Client: The target is a DUF3990 domain-containing protein from a Poribacteria bacterium, and its site spans strands, helices and loops.

Target sequence: MYLYHGSKQSFPTLKKRQAHAPPGRPPEEALDAIYLTPDFLFAFACAARPPGTSDMDLIKRLISFDNPDQFDPDETVYIYFVDLTKISDDKKIYIDPWQVAVTENEIIPDKVETYKAGDLWKYYRLVDNWD

Starting minibinder: LAFLLDIEGADATLWFPPNRRVAERERRRVRDDDGRPMWEVTWDVSPVDDPGRVHEVRVLFYDAKIDPPAASENLVELEIDGEPVSRAGPAAAQ

Predicted complex (target, then binder):
């Protein structure tokens, strides 16, 4: 089973870093960790989103941005592939169906794919009102 | 209850930490309102140290990709103990 990590940066390896989460999210979303997801499109949105907070519905594929004017469709995004079975169980913190925090210092990805951030609109619809 | 959901084609897998037991209770073929085939899969999940405390996980997903490219586009519904689950809001991931 592959897990994914999305970034605007090209890395030779994934290294843990201190995460930050908005108020109301569980504390496991703000660890010094490498965050992975089984959901390719969630990883894609995390890589493609502009600066600021983004809200997502990962079933309906709805997304909003705090700073929609800062979205750049021409940016390169990187999707890193990691085999879940290569990560020791004591280094994995399961958060929800879309997230696992990995407490290893460093992971060598199995492969990387590159995309344009504008491909986000093939899969997500932008909303400005969640009600 | 924390786990990862992976849907690959016509297959769904739950990944739990080792302190959980998971057993498939049933799997049945259903159709949406347009007649498109789906799988409905139900699992029983319990703590290893408390097997009588059972949680139900139910997933509804399309038998094949509706629109490429990702297996996650096949997901229609996820329920835990009869309650719908969705992921909304920001994450540090990823």
């Amino acid at each position: 089973m592959y897990l994914y990590h999305g970034s605007k940066q090209s890395f030779p390896t994934l290294k843990k870093r201190q995460a930050h989460a908005p108020p109301g999210r569980p504390p496991e979303e703000a660890l010094d960790a490498i965050y992975l997801t089984p959901d390719f499109l969630f990883a894609f949105a995390c890589a493609a989103r502009p600066p600021g907070t983004s809200d997502m519905d990962l079933i309906k594929r709805l997304i909003s941005f705090d700073n929609p004017d800062q979205f750049d469709p021409d940016e390169t995004v990187y999707i890193y592939f990691v085999d879940l079975t290569k990560i020791s169980d004591d280094k994995k913190i399961y958060i929800d169906p879309w997230q696992v925090a990995v407490t290893e210092n460093e992971i060598i990805p199995d492969k990387v794919e590159t995309y344009k951030a504008g491909d986000l609109w093939k899969y997500y619809r932008l909303v400005d009102n969640w009600d | 209850l924390a786990f990862l959901l992976d849907i690959e084609g016509a297959d769904a897998t739950l990944w739990f930490p080792p302190n959980r037991r998971v057993a498939e209770r049933e799997r049945r073929r259903v159709r949406d309102d347009d007649g498109r085939p789906m799988w409905e899969v139900t699992w029983d999940v319990s703590p290893v140290d408390d097997p009588g405390r059972v949680h139900e996980v139910r997933v509804l997903f399309y038998d094949a990709k509706i629109d490429p490219p990702a297996a996650s586009e096949n997901l229609v519904e996820l329920e835990i103990d009869g309650e719908p689950v969705s992921r909304a809001g920001p994450a540090a991931a990823q």

Consultant: Binder residues 2 to 6 lie along target M1, Y94 and P97, while the binder's tail reaches target R49, M56 and L58. All structures and binding effects here are predicted, not measured.

Client: Does F to R at position 3 outperform the start?

Consultant: No, predicted binding is far worse. Binder F3 rests against target P97, a ring contact that charged arginine may replace poorly. The mutant has no reliable pose.

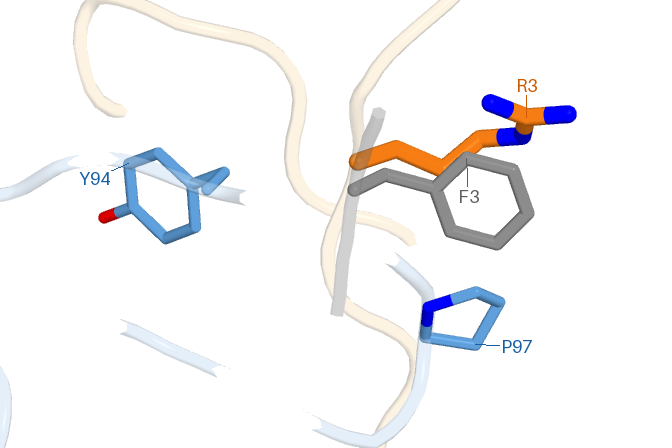
F to R at position 3, with the old side chain gray, the new orange, and target Y94 and P97 blue. Only one of the repeated predictions is pictured each time, with dashes for its possible hydrogen bonds; the text follows the consensus of the predictions, so the two can differ.

Client: Does P to I at position 90, with Q to D at position 94, lose affinity?

Consultant: Yes, the predicted loss is large. Binder P90 and Q94 originally meet target P22 and Y35, respectively. The mutant cannot be placed confidently, and neither edit can be singled out.

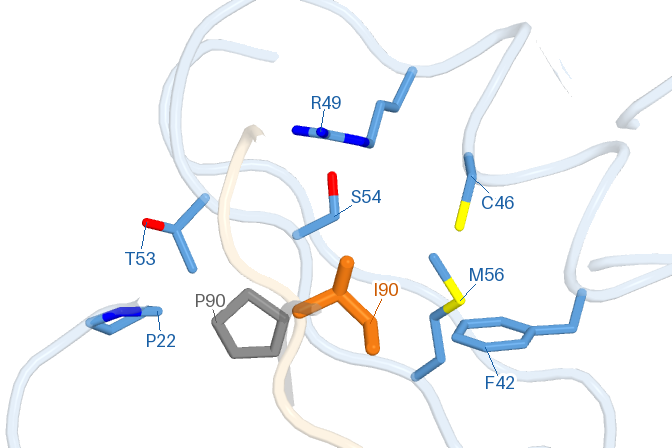
P to I at position 90, with target P22, F42 and R49.

Client: Imagine L to S at position 5 with F to Y at position 16. How would affinity compare?

Consultant: Far lower in the prediction, with no dependable pose. Binder L5 shares a backbone hydrogen bond with target P97, and binder F16 grazes target Y94. Serine might loosen the bonded strand, though either edit could be responsible.

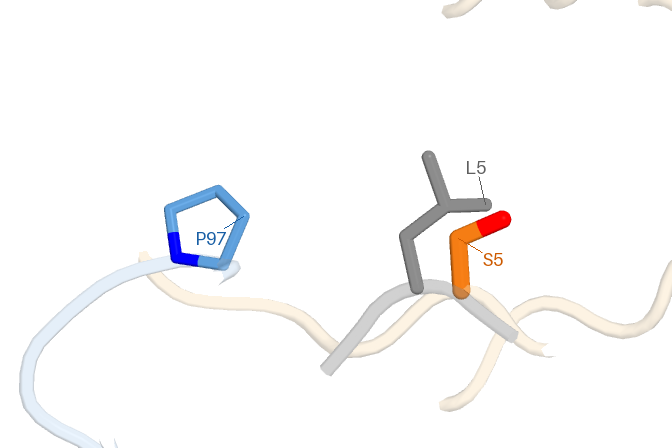
L to S at position 5, with target P97.

Client: Does L to E at position 5, with R to E at position 87, beat the running best?

Consultant: No, it is predicted to do far worse, and its placement is uncertain. Besides altering that same strand, it reverses the charge of binder R87, presumably breaking a salt bridge with target E29.

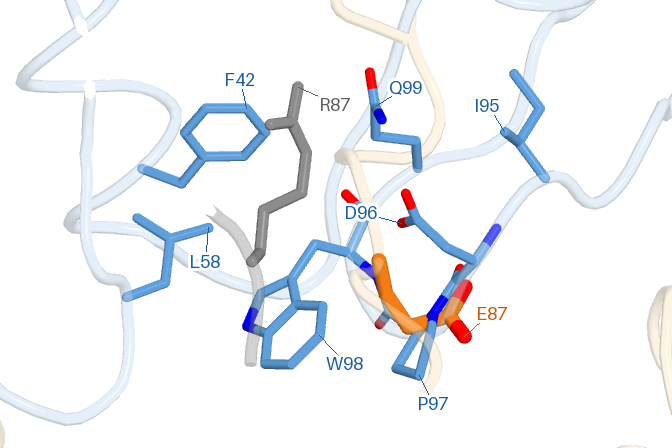
R to E at position 87, overlaid on the earlier pose, with target L58 and W98.

Client: Does A to L at position 70 lose affinity?

Consultant: No, predicted affinity rises greatly, making this the running best. Alanine only brushes target F40 and L41, whereas leucine nestles against both and target Y123, apparently filling a hydrophobic patch. Binder P69 also gains packing, and binder E73 forms a salt bridge with target R61.

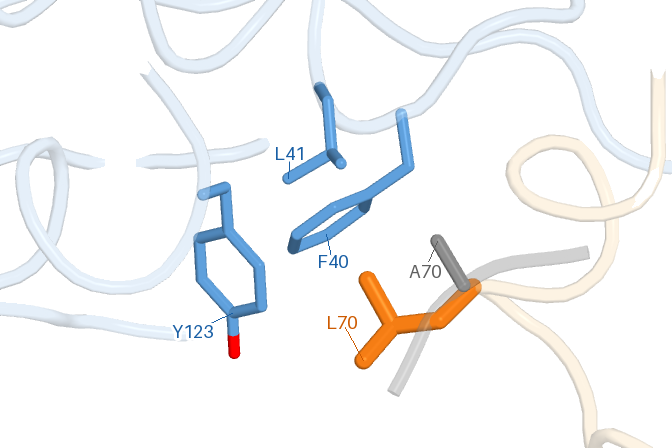
A to L at position 70, with target F40, L41 and Y123.

Client: Suppose only R to Y at position 87 is added. How does affinity compare?

Consultant: It is computed to be far lower. Tyrosine keeps contact with target L58 and W98 and adds other packing, but loses the salt bridge to target E29. Charge seems to matter more than bulk here.

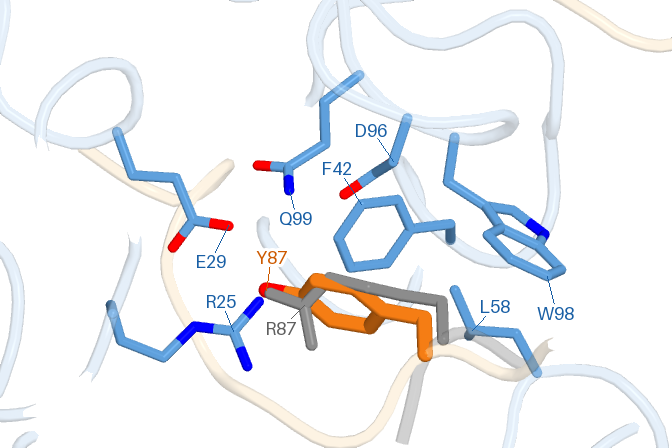
R to Y at position 87, with target E29, L58 and W98.

Client: Does L to V at position 4, with D to V at position 6, outperform the running best?

Consultant: No, it is predicted to underperform. Position 6 still touches target M1, but the shorter side chain at position 4 loses target M1 and Q99, a possible cause.

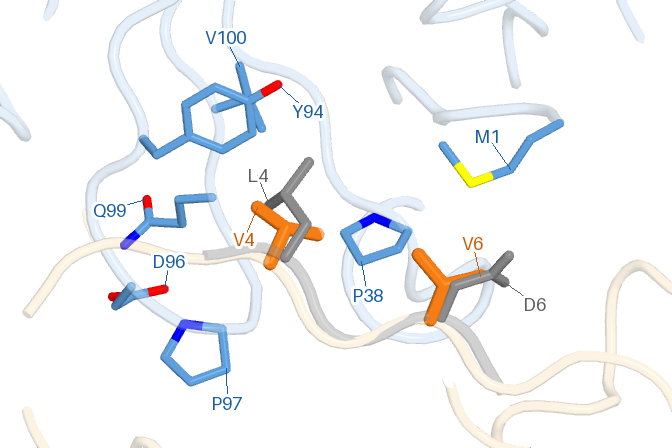
L to V at position 4 and D to V at position 6, with target M1, P38 and Q99.

Client: Does A to I at position 93 cost affinity?

Consultant: Yes, modelled affinity falls. Both side chains merely skim the target, so local contacts explain little. Elsewhere, binder P69 leaves target Y4, and binder S72 loses its hydrogen bond to target R61.

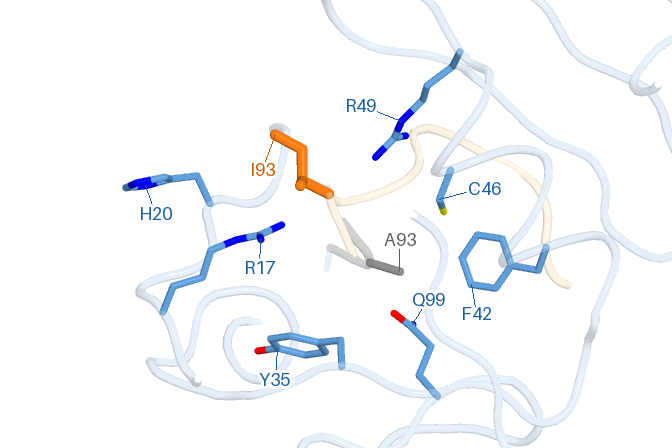
A to I at position 93, with target H20, C46 and R49.

Client: Imagine S to T at position 72 with R to V at position 87. Where does affinity land?

Consultant: Far lower by prediction, without a trustworthy pose. Binder S72 hydrogen-bonds to target D39 and R61, which threonine might disturb, and valine cannot replace binder R87's salt bridge.

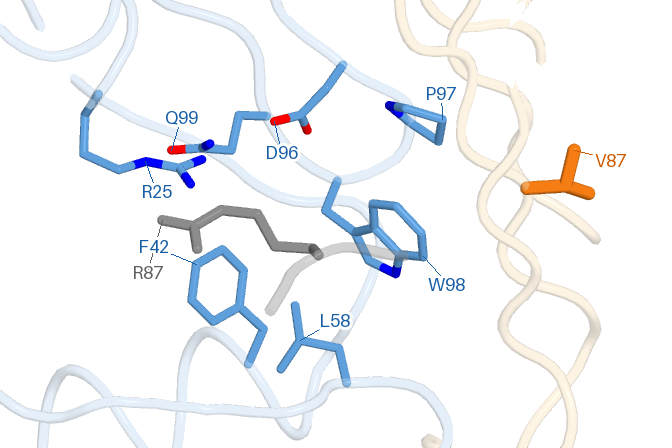
R to V at position 87, overlaid on the earlier pose, with target R25, L58 and W98.

Client: Does D to V at position 6, with F to L at position 16, beat the running best?

Consultant: Yes, predicted binding improves, and both edits carry forward. Position 6 still meets target M1, position 16 still grazes target Y94, and binder S86 gains a hydrogen bond to target D57. Valine may suit methionine better than aspartate does, though neither edit is isolated. This also hints that shortening binder L4 caused the earlier loss.

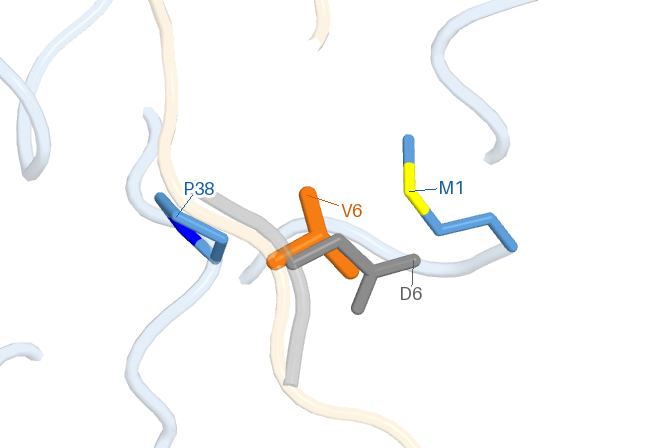
D to V at position 6, with target M1 and P38.

Client: Does V to I at position 6 lose affinity?

Consultant: No, predicted affinity is preserved. Isoleucine keeps target M1 and reaches target P38 without evident benefit, so valine stays.

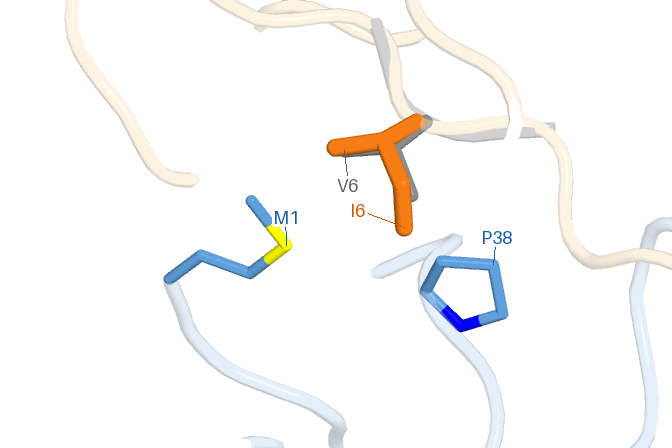
V to I at position 6, with target M1 and P38.

Client: Picture S to K at position 72 with S to Y at position 86. How does that mutant compare?

Consultant: Its expected affinity is lower. Lysine finds target W98 and the backbone of target P97, but the serines' hydrogen bonds to target D39, R61, D57 and L58 disappear. Small polar residues probably fit better.

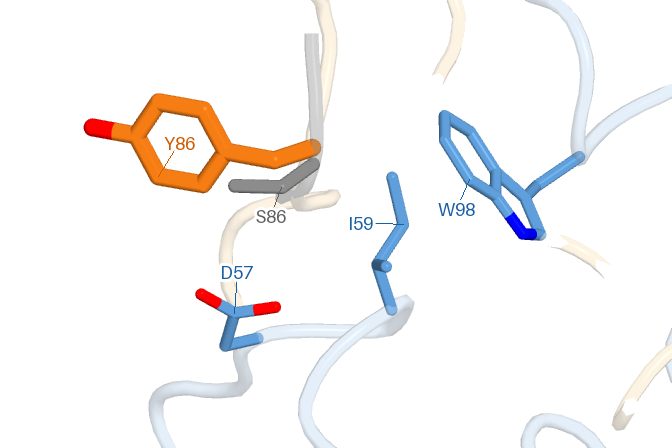
S to Y at position 86, with target D57, I59 and W98.

Client: Does W to L at position 15, with G to S at position 89, outperform the running best?

Consultant: Yes, it is predicted to bind better, and both edits are kept. Where glycine made little contact, serine hydrogen-bonds to target S54, D55 and Q99. Leucine gives up tryptophan's packing against target M1, L84 and T85. The new bonds plausibly help, but credit belongs to the pair.

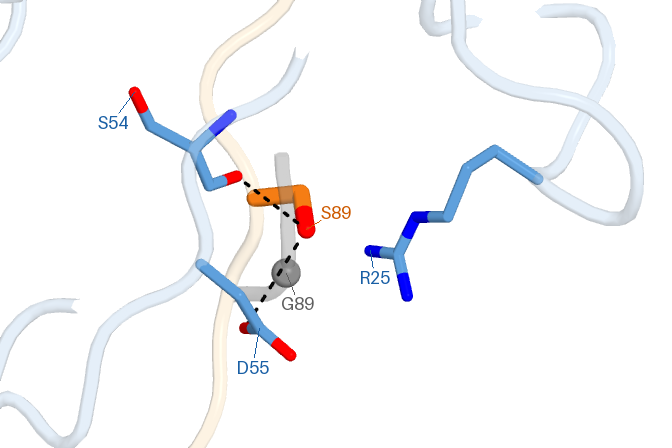
G to S at position 89, with target R25, S54 and D55.

Client: Does R to A at position 87 lose affinity?

Consultant: Yes, the computed drop is large. Binder R87 now forms a salt bridge with target D55 and lies against target D57 and W130. Alanine, short and uncharged, scarcely reaches the surface.

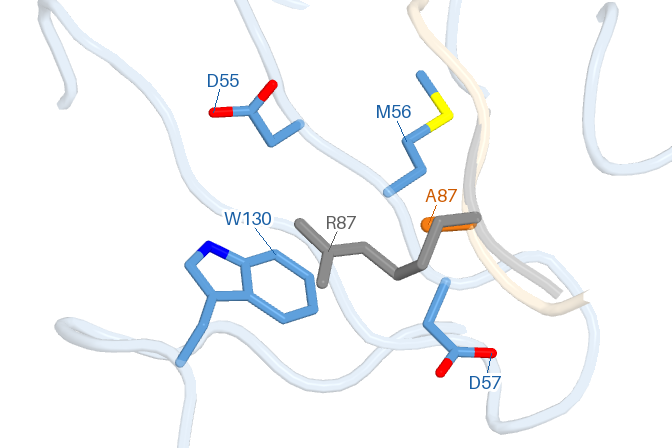
R to A at position 87, with target D55, D57 and W130.

Client: Imagine P to N at position 18 with E to M at position 73. What happens to affinity?

Consultant: It is predicted to fall sharply. Asparagine largely loses proline's contact with target D89, and methionine forfeits the salt bridge to target R61. Binder L4 also loses some packing, so several causes are possible.

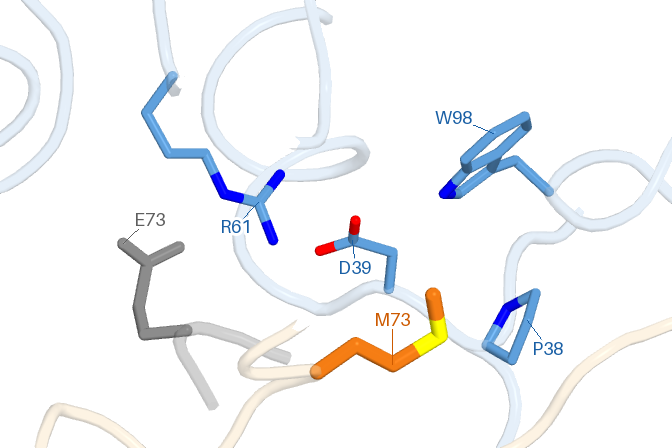
E to M at position 73, with the old binder overlaid on the new pose beside target D39 and R61.

Client: Does L to W at position 70, with S to R at position 89, beat the running best?

Consultant: No, modelled binding is weaker. Tryptophan meets the same target residues as leucine, while arginine trades serine's hydrogen bonds for a salt bridge with target D55. Either may be too bulky.

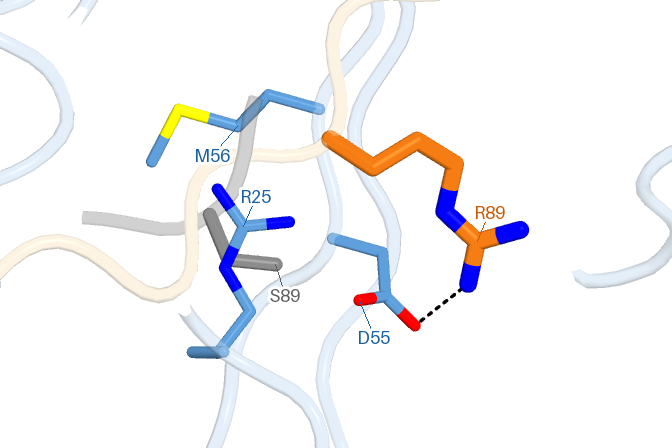
S to R at position 89, with the old binder overlaid on the new pose beside target R25, D55 and M56.

Client: Does A to I at position 92 lose affinity?

Consultant: No, predicted affinity is about the same, and alanine stays. The backbone bond to target H20 persists, and new contact with target G52 may offset the loss of binder R87's salt bridge.

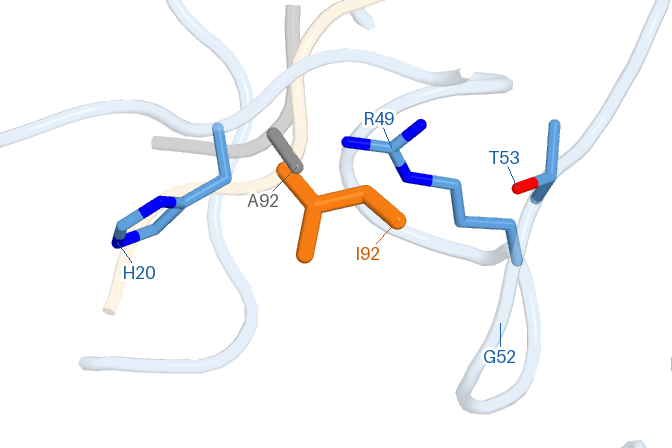
A to I at position 92, with target H20 and G52.

Client: Suppose the only edit is L to F at position 5. How does affinity compare?

Consultant: It is predicted to be lower. Phenylalanine keeps the backbone bond to target P97 and adds packing there, so local contacts don't explain the drop. Binder R87 loses its salt bridge, but the previous mutant tolerates that.

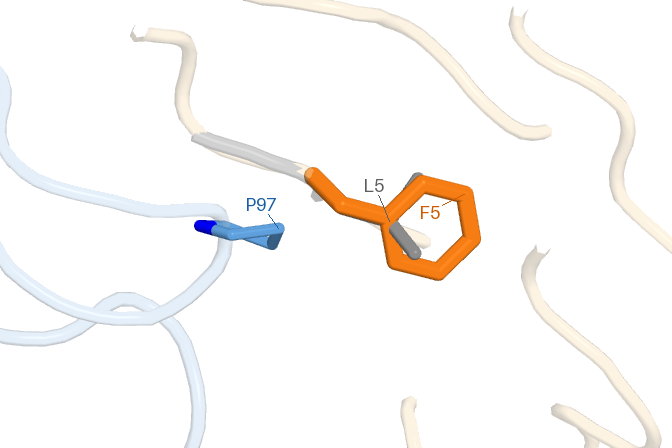
L to F at position 5, with target P97.

Client: Which design is best overall?

Consultant: The one combining D to V at position 6, W to L at position 15, F to L at position 16, A to L at position 70 and G to S at position 89. It is predicted to bind far better than the start, with a confidently modelled interface.

Its sequence: LAFLLVIEGADATLLLPPNRRVAERERRRVRDDDGRPMWEVTWDVSPVDDPGRVHEVRVLFYDAKIDPPLASENLVELEIDGEPVSRASPAAAQ

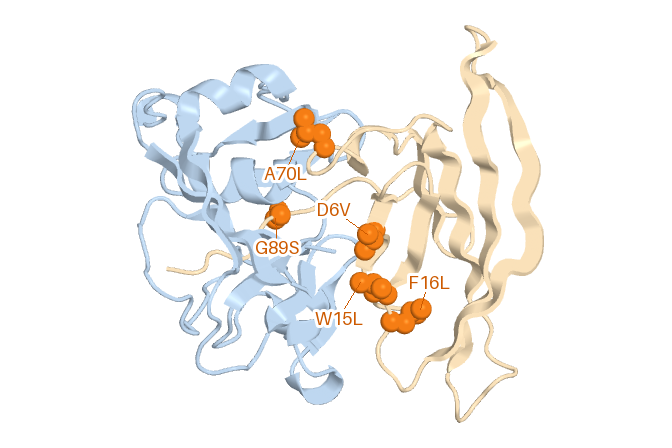
The final complex, with the target pale blue, the binder pale orange, and side chains differing from the start as orange spheres.

Client: What does this target want from a binder?

Consultant: The predictions most clearly favor leucine at binder position 70, against target F40, L41 and Y123, and arginine at position 87, near acidic target residues. They also favor hydrophobic binder residues F3, L4, L5 and valine or isoleucine at position 6, along target P97, Y94 and M1.

Paired edits suggest, less certainly, small hydrogen-bonding serines at positions 72, 86 and 89, and glutamate at 73 facing target R61. The predictions discourage replacing binder R87, or putting arginine at position 3, phenylalanine at 5 or isoleucine at 93. Extra packing alone is no assurance of better predicted binding.